Side-Chain Requirements of a Nanobody Against a MarR Family Regulator

A surface that mixes exposed hydrophobic groups with carboxylates poses a double problem: a binder must cover the former without depriving the latter of polar partners. The site considered here, on a MarR family transcriptional regulator from Actinomycetota, is such a surface, formed by a helix, adjacent strands and loops. The binder is a nanobody (VHH). All structures and changes in binding described below come from computation, and none from measurement.

Target sequence: MTPTHNALRILHYLTTIHAINPRTEVSLIELERELEIEAGEVRSSVETLVAQGLVQADLFPVNVWVQITEEGLARSEGTVP

Starting nanobody: QVQLVESGGGSAQPGGSLRLSCAVSGSTSTYVSYGWFRQAPGKQRELVARIGRILGRTNYADSVKGRFTISRDNGWNTVYLQSNSLKPEDSAVYYCNVFEFYPGSREFKDYWGQGTQVTVSS

The two are predicted to dock like this:
Amino acid sequence: MTPTHNALRILHYLTTIHAINPRTEVSLIELERELEIEAGEVRSSVETLVAQGLVQADLFPVNVWVQITEEGLARSEGTVP
Amino acid sequence: QVQLVESGGGSAQPGGSLRLSCAVSGSTSTYVSYGWFRQAPGKQRELVARIGRILGRTNYADSVKGRFTISRDNGWNTVYLQSNSLKPEDSAVYYCNVFEFYPGSREFKDYWGQGTQVTVSS
Repeated sequence: MTPTHNALRILHYLTTIHAINPRTEVSLIELERELEIEAGEVRSSVETLVAQGLVQADLFPVNVWVQITEEGLARSEGTVP
Repeated sequence: QVQLVESGGGSAQPGGSLRLSCAVSGSTSTYVSYGWFRQAPGKQRELVARIGRILGRTNYADSVKGRFTISRDNGWNTVYLQSNSLKPEDSAVYYCNVFEFYPGSREFKDYWGQGTQVTVSS
């Protein structure tokens, strides 16, 4: 598994959102807009994070929303921004 | 091997209701979504509704929003489509769909039922 800068940015963003409201789900469109990452790269990065158990999502072809997991929170706290 | 068995199709009058059911067995992935698609004669198969197992999120075609509701039992062994306020344009063959994601191989798999006819008289 090859970590990417964009996957880490997504994880840290979701951690921030979780701190505001732990039940918040974030759309891939919001991630694209807020982090200025292309849609294909957001999708690919989310798939990687799902495979690692760091986020969870219903991986539809479109209209995907993402939520950080407990493991994702722990991993985010262990990384340097 | 995923097996899908649809039931509940039939005839209805405009404004009527039907409840479609899809019995699902053999799915081994937790990263799975369930859907209902439909195909009218001369048209492409289109999404009607779907629900994901992980977050429970739903998607509906604009043409059915407020009239159709996708749901499931607690064990995800049966997925339902409650179809209210039926219109003649809802007439189609309705297909159950299971869409699985396998994280290890990064592969997706589609499974389809045999279809059940819904006919709304004009």

Numbering runs sequentially along each chain and follows no antibody convention. Mutations are always in the binder, and each mutant is compared with the template, the best design up to that point.

(1) With Ile54 changed to Met, predicted affinity is lower than the template's. In CDR2, Ile54 packs against target Gln56 and Ala57 while its backbone hydrogen-bonds to target Asp58. The mutant cannot be placed reliably, so its contacts are unknown, but a flexible methionine may support this loop less well.

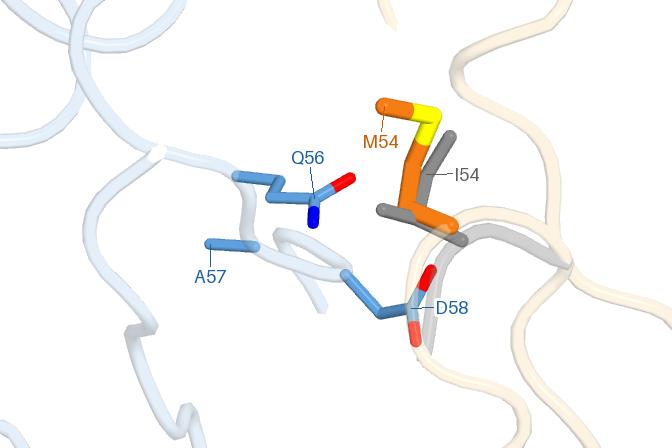
Ile54 to Met beside target Gln56, Ala57 and Asp58, with the old side chain gray, the new one orange and target residues blue. In every panel, a dashed line is a polar contact in that particular model; some don't hold up in repeat predictions, and the text doesn't count them.

(2) Ile54 to Tyr sends predicted affinity down. No dependable model shows whether the contacts with target Gln56, Ala57 and Asp58 survive. A large aromatic ring may be hard to accommodate so close to the strand.

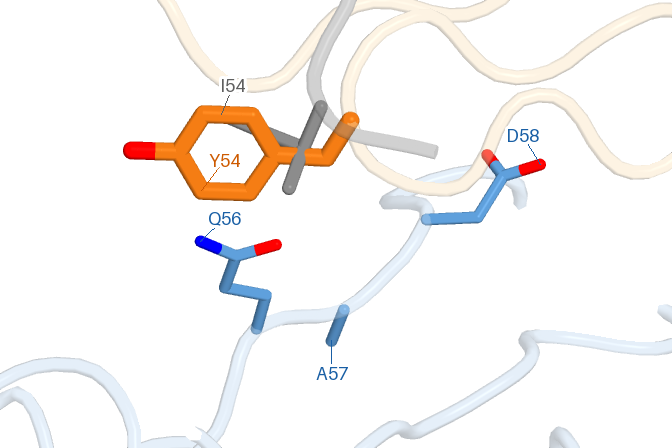
Ile54 to Tyr, shown with target Gln56, Ala57 and Asp58.

(3) With Arg106 mutated to Asn, binding is expected to be reduced. This CDR3 arginine hydrogen-bonds to Thr48 on the target helix. Asparagine can also donate hydrogen bonds but may be too short to reach, although the mutant's placement is too uncertain to tell.

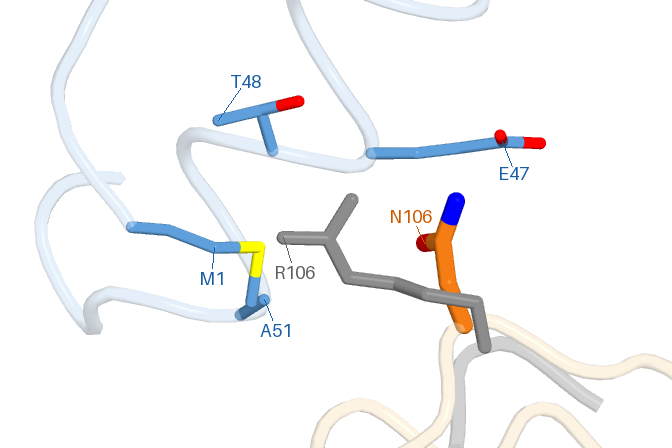
Arg106 to Asn near target Glu47, Thr48 and Ala51.

(4) Ile54 to Leu together with Arg106 to Thr is a predicted setback. The pair alters both the packing against target Gln56 and Ala57 and the side chain bonded to target Thr48. No reliable complex emerges, and the cost cannot be divided between the mutations.

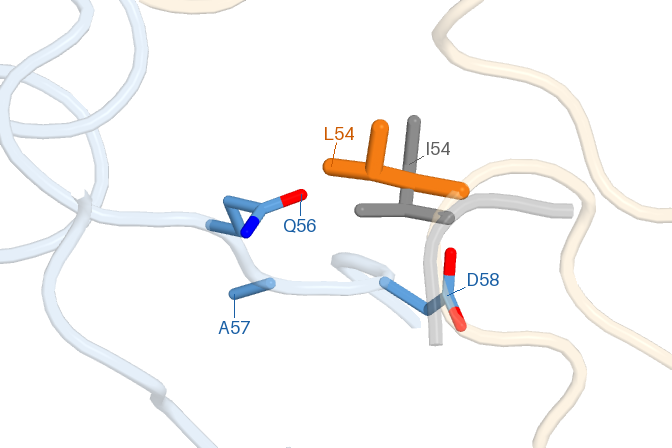
Ile54 to Leu beside target Gln56, Ala57 and Asp58.

(5) As for Arg50 to Gly, the nanobody is predicted to bind far better. Arg50 in CDR2 lies against target Phe60, which glycine scarcely reaches, and binder Asn59 also loses its packing on that ring. In exchange, binder Ser33 gains a hydrogen bond to the backbone of target Leu59, and binder Leu55 gains packing on target Asp58 and Trp65. Removing a bulky, charged side chain plausibly lets the neighboring loops settle closer. This mutant becomes the template.

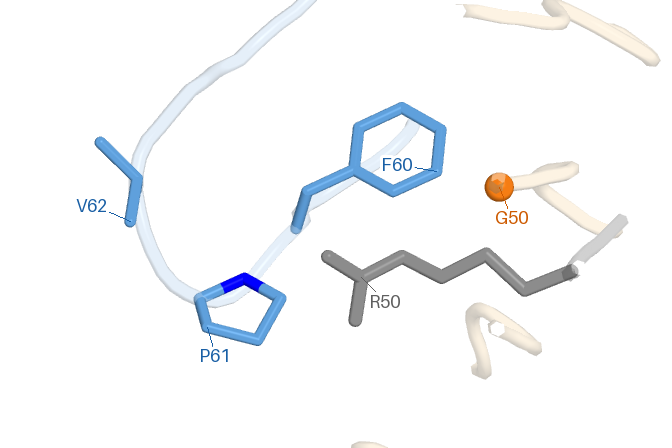
Arg50 to Gly, shown with target Phe60, Pro61 and Val62.

(6) Applied to the new template, Ile54 to Leu with Leu55 to Phe strongly disfavors predicted binding. Binder Leu55 is enclosed by target Glu25, Gln56 through Asp58, and Trp65 through Gln67. A phenyl ring might crowd this recess, but with its neighbor also changed and no trustworthy model, the cause remains open.

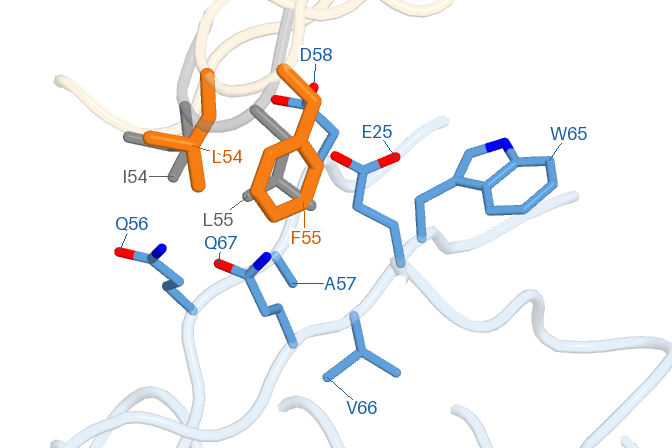
Leu55 to Phe and Ile54 to Leu among target Glu25, Gln56 to Asp58 and Trp65 to Gln67.

(7) The Arg57 to Leu mutant has lower computed affinity than the template. Arg57 in CDR2 forms a salt bridge with target Glu25 and packs on target Asp58 and Trp65. Leucine retains the backbone bond to Asp58 and touches Glu25 and Trp65, but cannot pair with a carboxylate, which probably explains the loss. Binder Leu55 also loses contact with target Val66.

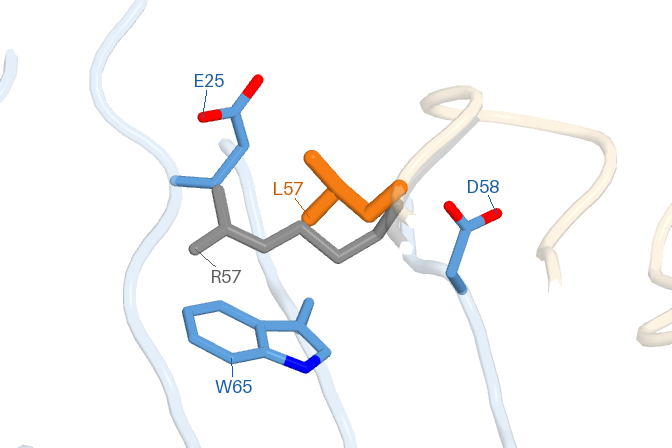
Arg57 to Leu beside target Glu25, Asp58 and Trp65.

(8) Ile51 to Met with Gly56 to Asp sends predicted affinity sharply down. In the template, Ile51 only grazes target Phe60, whereas the Gly56 backbone bonds to target Asp58. An added carboxylate could repel Asp58, but the mutant has no reliable placement and neither change is tested alone.

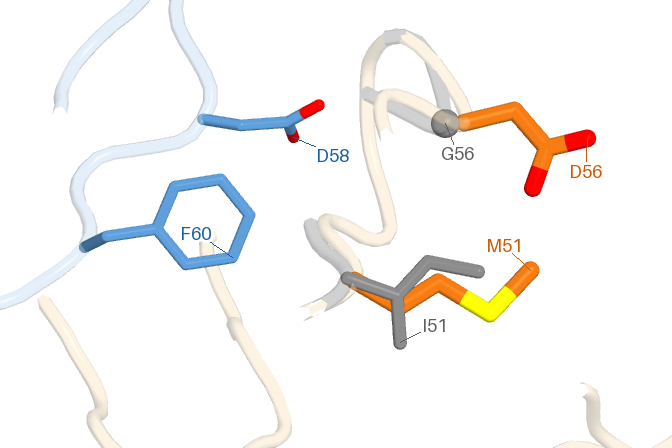
Gly56 to Asp and Ile51 to Met near target Asp58 and Phe60.

(9) With Phe99 replaced by Tyr, predicted binding is essentially maintained. Either ring at this CDR3 position packs against target Leu59, Phe60 and Pro61, and the hydroxyl finds no evident partner. The shared aromatic surface seems to be what counts. The template keeps Phe99.

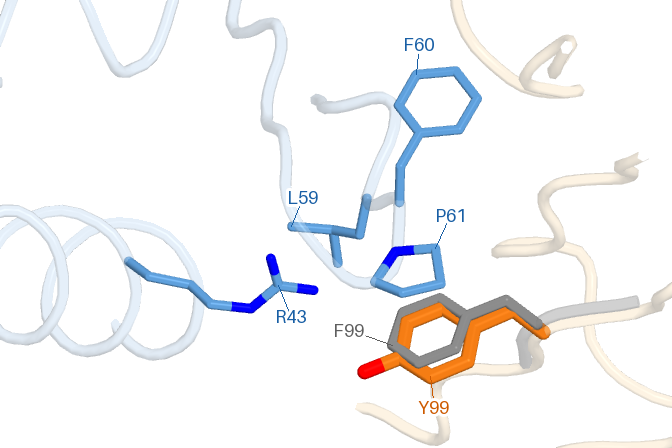
Phe99 to Tyr, shown with target Arg43, Leu59, Phe60 and Pro61.

(10) Ser33 to Thr combined with Ile51 to Val is a predicted improvement. In CDR1, Thr33 keeps the packing on target Phe60 and trades the serine's hydrogen bond to the backbone of target Leu59 for packing on that residue. Val51, like isoleucine, makes only marginal contact with Phe60. The added methyl of threonine may suit this hydrophobic patch, though its contribution is not isolated. Both mutations enter the template.

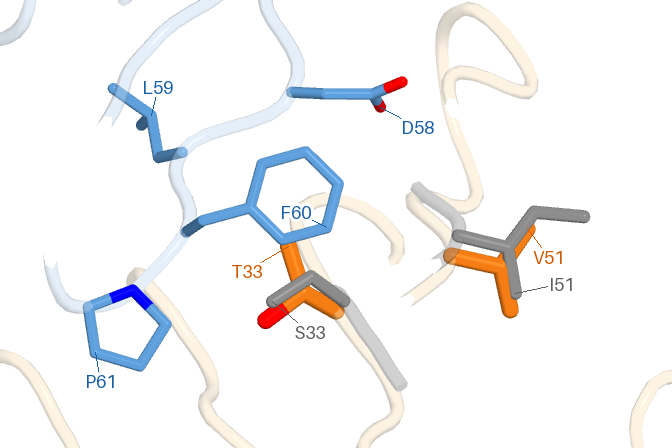
Ser33 to Thr and Ile51 to Val near target Asp58, Leu59, Phe60 and Pro61.

(11) As for Ile54 to Pro with Phe99 to Tyr, the nanobody is expected to bind better. Pro54 still touches target Gln56 but gives up the contact with target Ala57 and, lacking an amide hydrogen, the backbone bond to target Asp58. Tyr99 packs on target Phe60 and Pro61 as phenylalanine does. These contacts do not explain the gain. Proline may stiffen CDR2 favorably, a reading consistent with tyrosine's neutrality on the previous template, but it is never tested alone. Both mutations are carried forward.

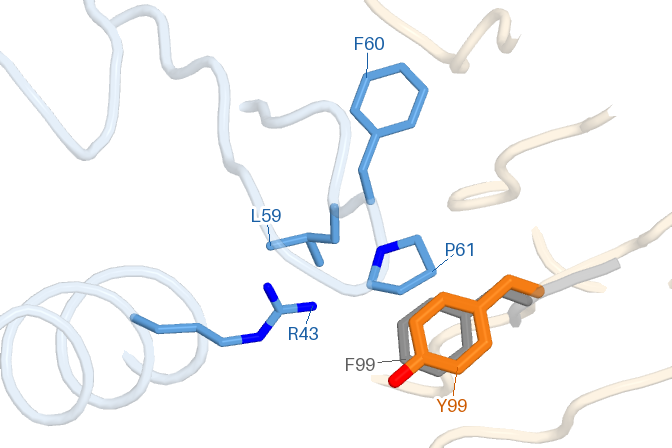
Phe99 to Tyr beside target Arg43, Leu59, Phe60 and Pro61.

(12) Applied to this template, Tyr31 to Arg disfavors binding in the prediction. Both side chains pack on target Val50 from CDR1, so the contact itself persists. An aromatic ring presumably covers a valine better than a flexible, charged chain does.

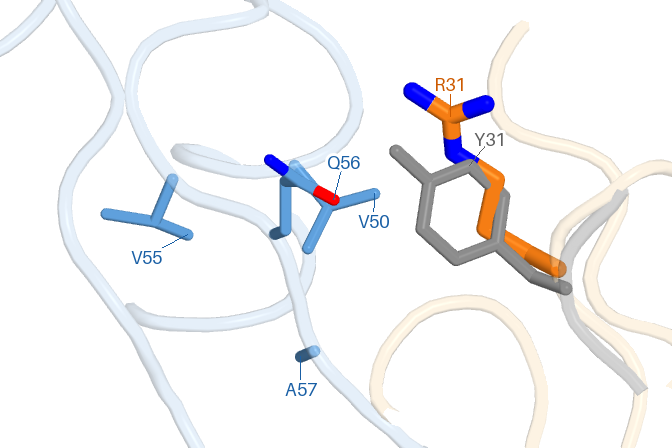
Tyr31 to Arg near target Val50, Val55, Gln56 and Ala57.

(13) The mutant carrying Gly56 to Lys and Tyr99 to Phe has lower predicted affinity. Lys56 keeps the backbone bond to target Asp58, and Phe99 keeps the packing on target Phe60 and Pro61. Elsewhere, binder Arg53, Pro54 and Leu55 lose contacts with target Asp58, Gln56 and Glu25, respectively, while binder Leu47 and Asn59 gain packing on target Val62 and Phe60. This suggests a shift of CDR2, although neither mutation can be assigned the effect.

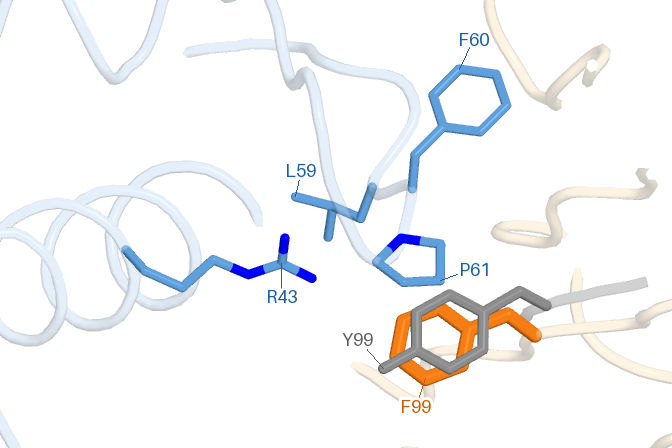
Tyr99 to Phe, shown with target Arg43, Leu59, Phe60 and Pro61.

(14) Gly56 to Lys with Asn59 to Tyr also moves computed affinity down. Tyr59 packs on target Phe60, which asparagine hardly reaches, and the backbone bond from position 56 to target Asp58 persists, so the contacts offer no explanation. Every mutant that replaces Gly56 fares worse, hinting that the loop needs glycine's backbone freedom, but each carries a second mutation.

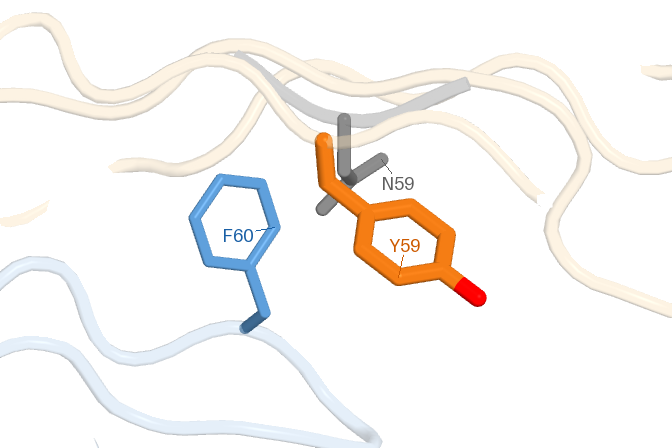
Asn59 to Tyr beside target Phe60.

(15) With Leu55 alone changed to Phe, binding is predicted to be greatly reduced. Phenylalanine touches the same target residues as leucine, from Glu25 to the strands bearing Asp58 and Trp65, but binder Arg53 loses its backbone bond to Asp58. The larger, rigid ring probably fits the recess only by distorting the loop. Retaining the same neighbors does not guarantee the same fit.

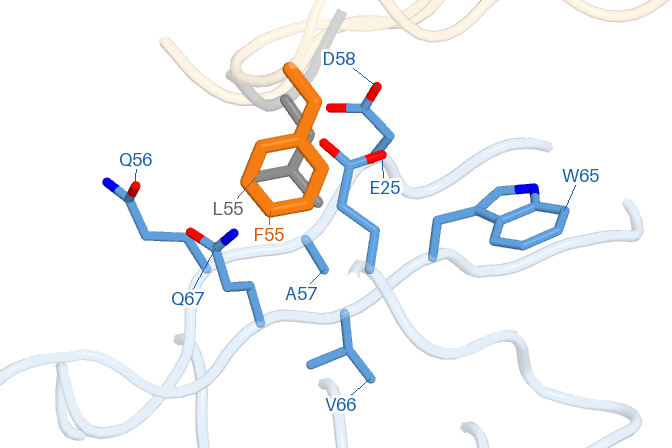
Leu55 to Phe among target Glu25, Gln56 to Asp58 and Trp65 to Gln67.

(16) Arg57 to Leu, now on the current template, is a predicted setback. The salt bridge to target Glu25 again gives way to simple packing, and the backbone bond to target Asp58 survives. This time binder Leu55 loses contact with Glu25. The same result on different templates supports a role for the charge pair.

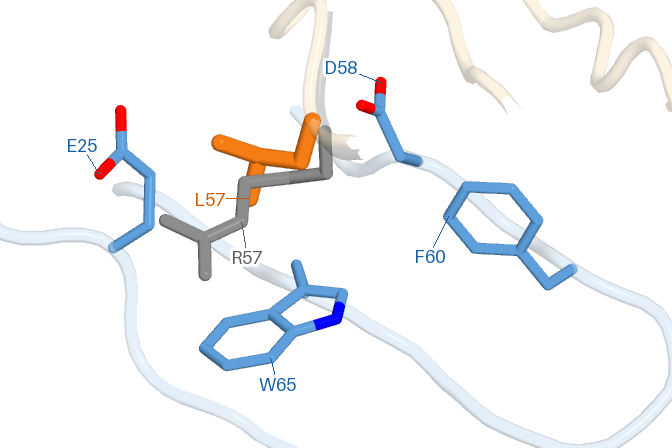
Arg57 to Leu near target Glu25, Asp58, Phe60 and Trp65.

(17) As for Tyr31 to Leu with Leu55 to Val, the nanobody is expected to bind far worse. The mutations remove the ring lying on target Val50 and shorten the side chain in the recess beside target Trp65. Either could leave hydrophobic surface poorly covered, but the complex cannot be modelled with confidence.

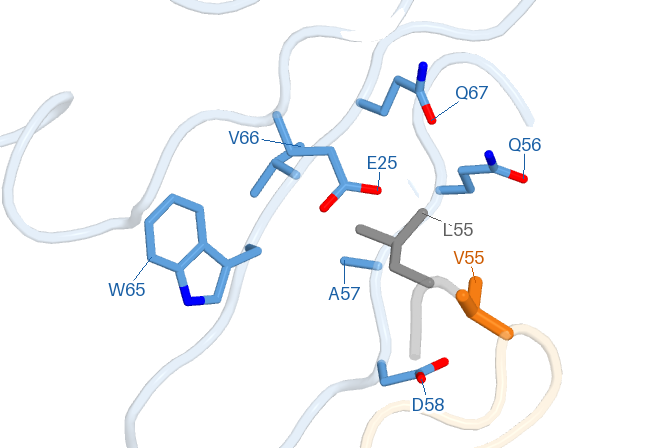
Leu55 to Val, shown with target Glu25, Gln56 to Asp58 and Trp65 to Gln67.

(18) Applied together, Arg57 to Trp and Tyr99 to Val strongly disfavor predicted binding. Tryptophan cannot form the salt bridge with target Glu25, and valine offers target Phe60 and Pro61 much less surface than a ring. Both are plausible costs, though no reliable structure distinguishes them.

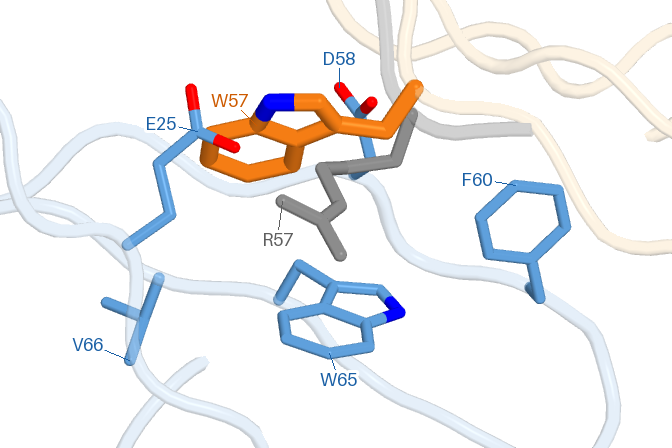
Arg57 to Trp, superposed on the template's pose, near target Glu25, Asp58, Phe60, Trp65 and Val66.

(19) The mutant with Tyr99 to Gln and Phe101 to Ser has far lower predicted affinity. In the template, these CDR3 rings cover target Phe60 and Pro61, and target Glu47, Val50 and Leu59, respectively. Polar replacements presumably forfeit much of this packing, although the mutant's placement is uncertain and the separate effects are unknown.

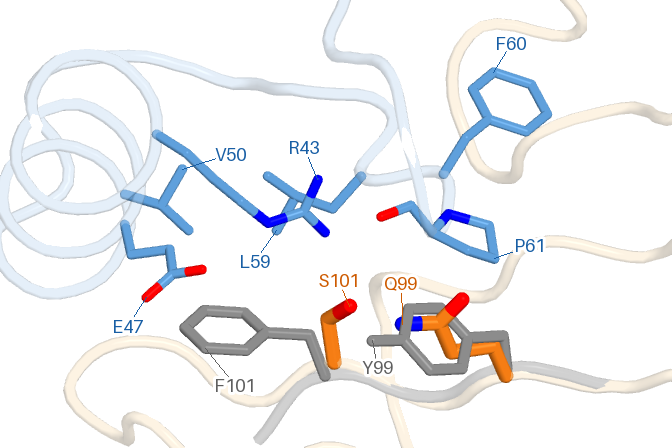
Tyr99 to Gln and Phe101 to Ser, superposed on the template's pose, near target Arg43, Glu47, Val50 and Leu59 to Pro61.

The best design overall is mutant 11, which carries Ser33 to Thr, Arg50 to Gly, Ile51 to Val, Ile54 to Pro and Phe99 to Tyr. It is predicted to bind far better than the starting nanobody, with an interface modelled at moderate confidence.

Final nanobody: QVQLVESGGGSAQPGGSLRLSCAVSGSTSTYVTYGWFRQAPGKQRELVAGVGRPLGRTNYADSVKGRFTISRDNGWNTVYLQSNSLKPEDSAVYYCNVYEFYPGSREFKDYWGQGTQVTVSS

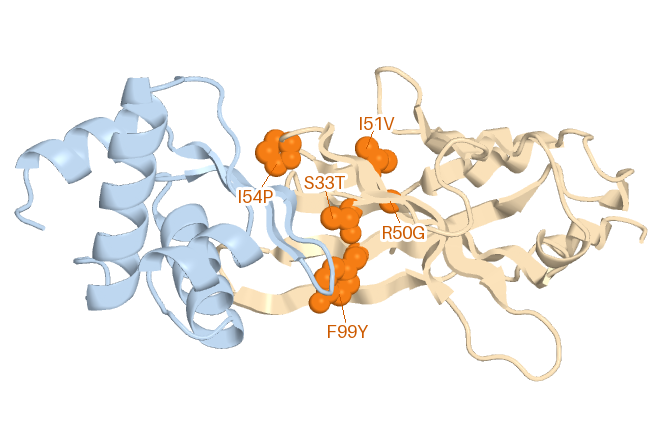
The whole final complex, with the target pale blue, the binder pale orange and side chains that differ from the start as orange spheres.

Taken together, the predictions favor a CDR2 whose backbone, at positions 53 and 55 to 57, hydrogen-bonds to target Asp58. Binder Leu55 fills the adjoining recess and Arg57 pairs with target Glu25; these are the clearest side-chain requirements. Glycine at binder position 50 gives the largest predicted gain, apparently by making room near target Phe60. Thr33, Val51 and Pro54 are favored, and Gly56 seems worth keeping, on the evidence of paired mutations only.

Over the target's hydrophobic patch, the predictions favor aromatic side chains in the binder: Tyr31 on target Val50, tyrosine or phenylalanine at 99 on target Phe60 and Pro61, and, less certainly, Phe101 on target Val50 and Leu59. Binder Arg106 appears to need its reach to target Thr48, while binder Pro103 and Phe108 add untested contacts with the same helix. The predictions argue against methionine or tyrosine at binder position 54, phenylalanine at 55, loss of the positive charge at 57, and the exchange of these aromatic rings for small, polar or charged side chains.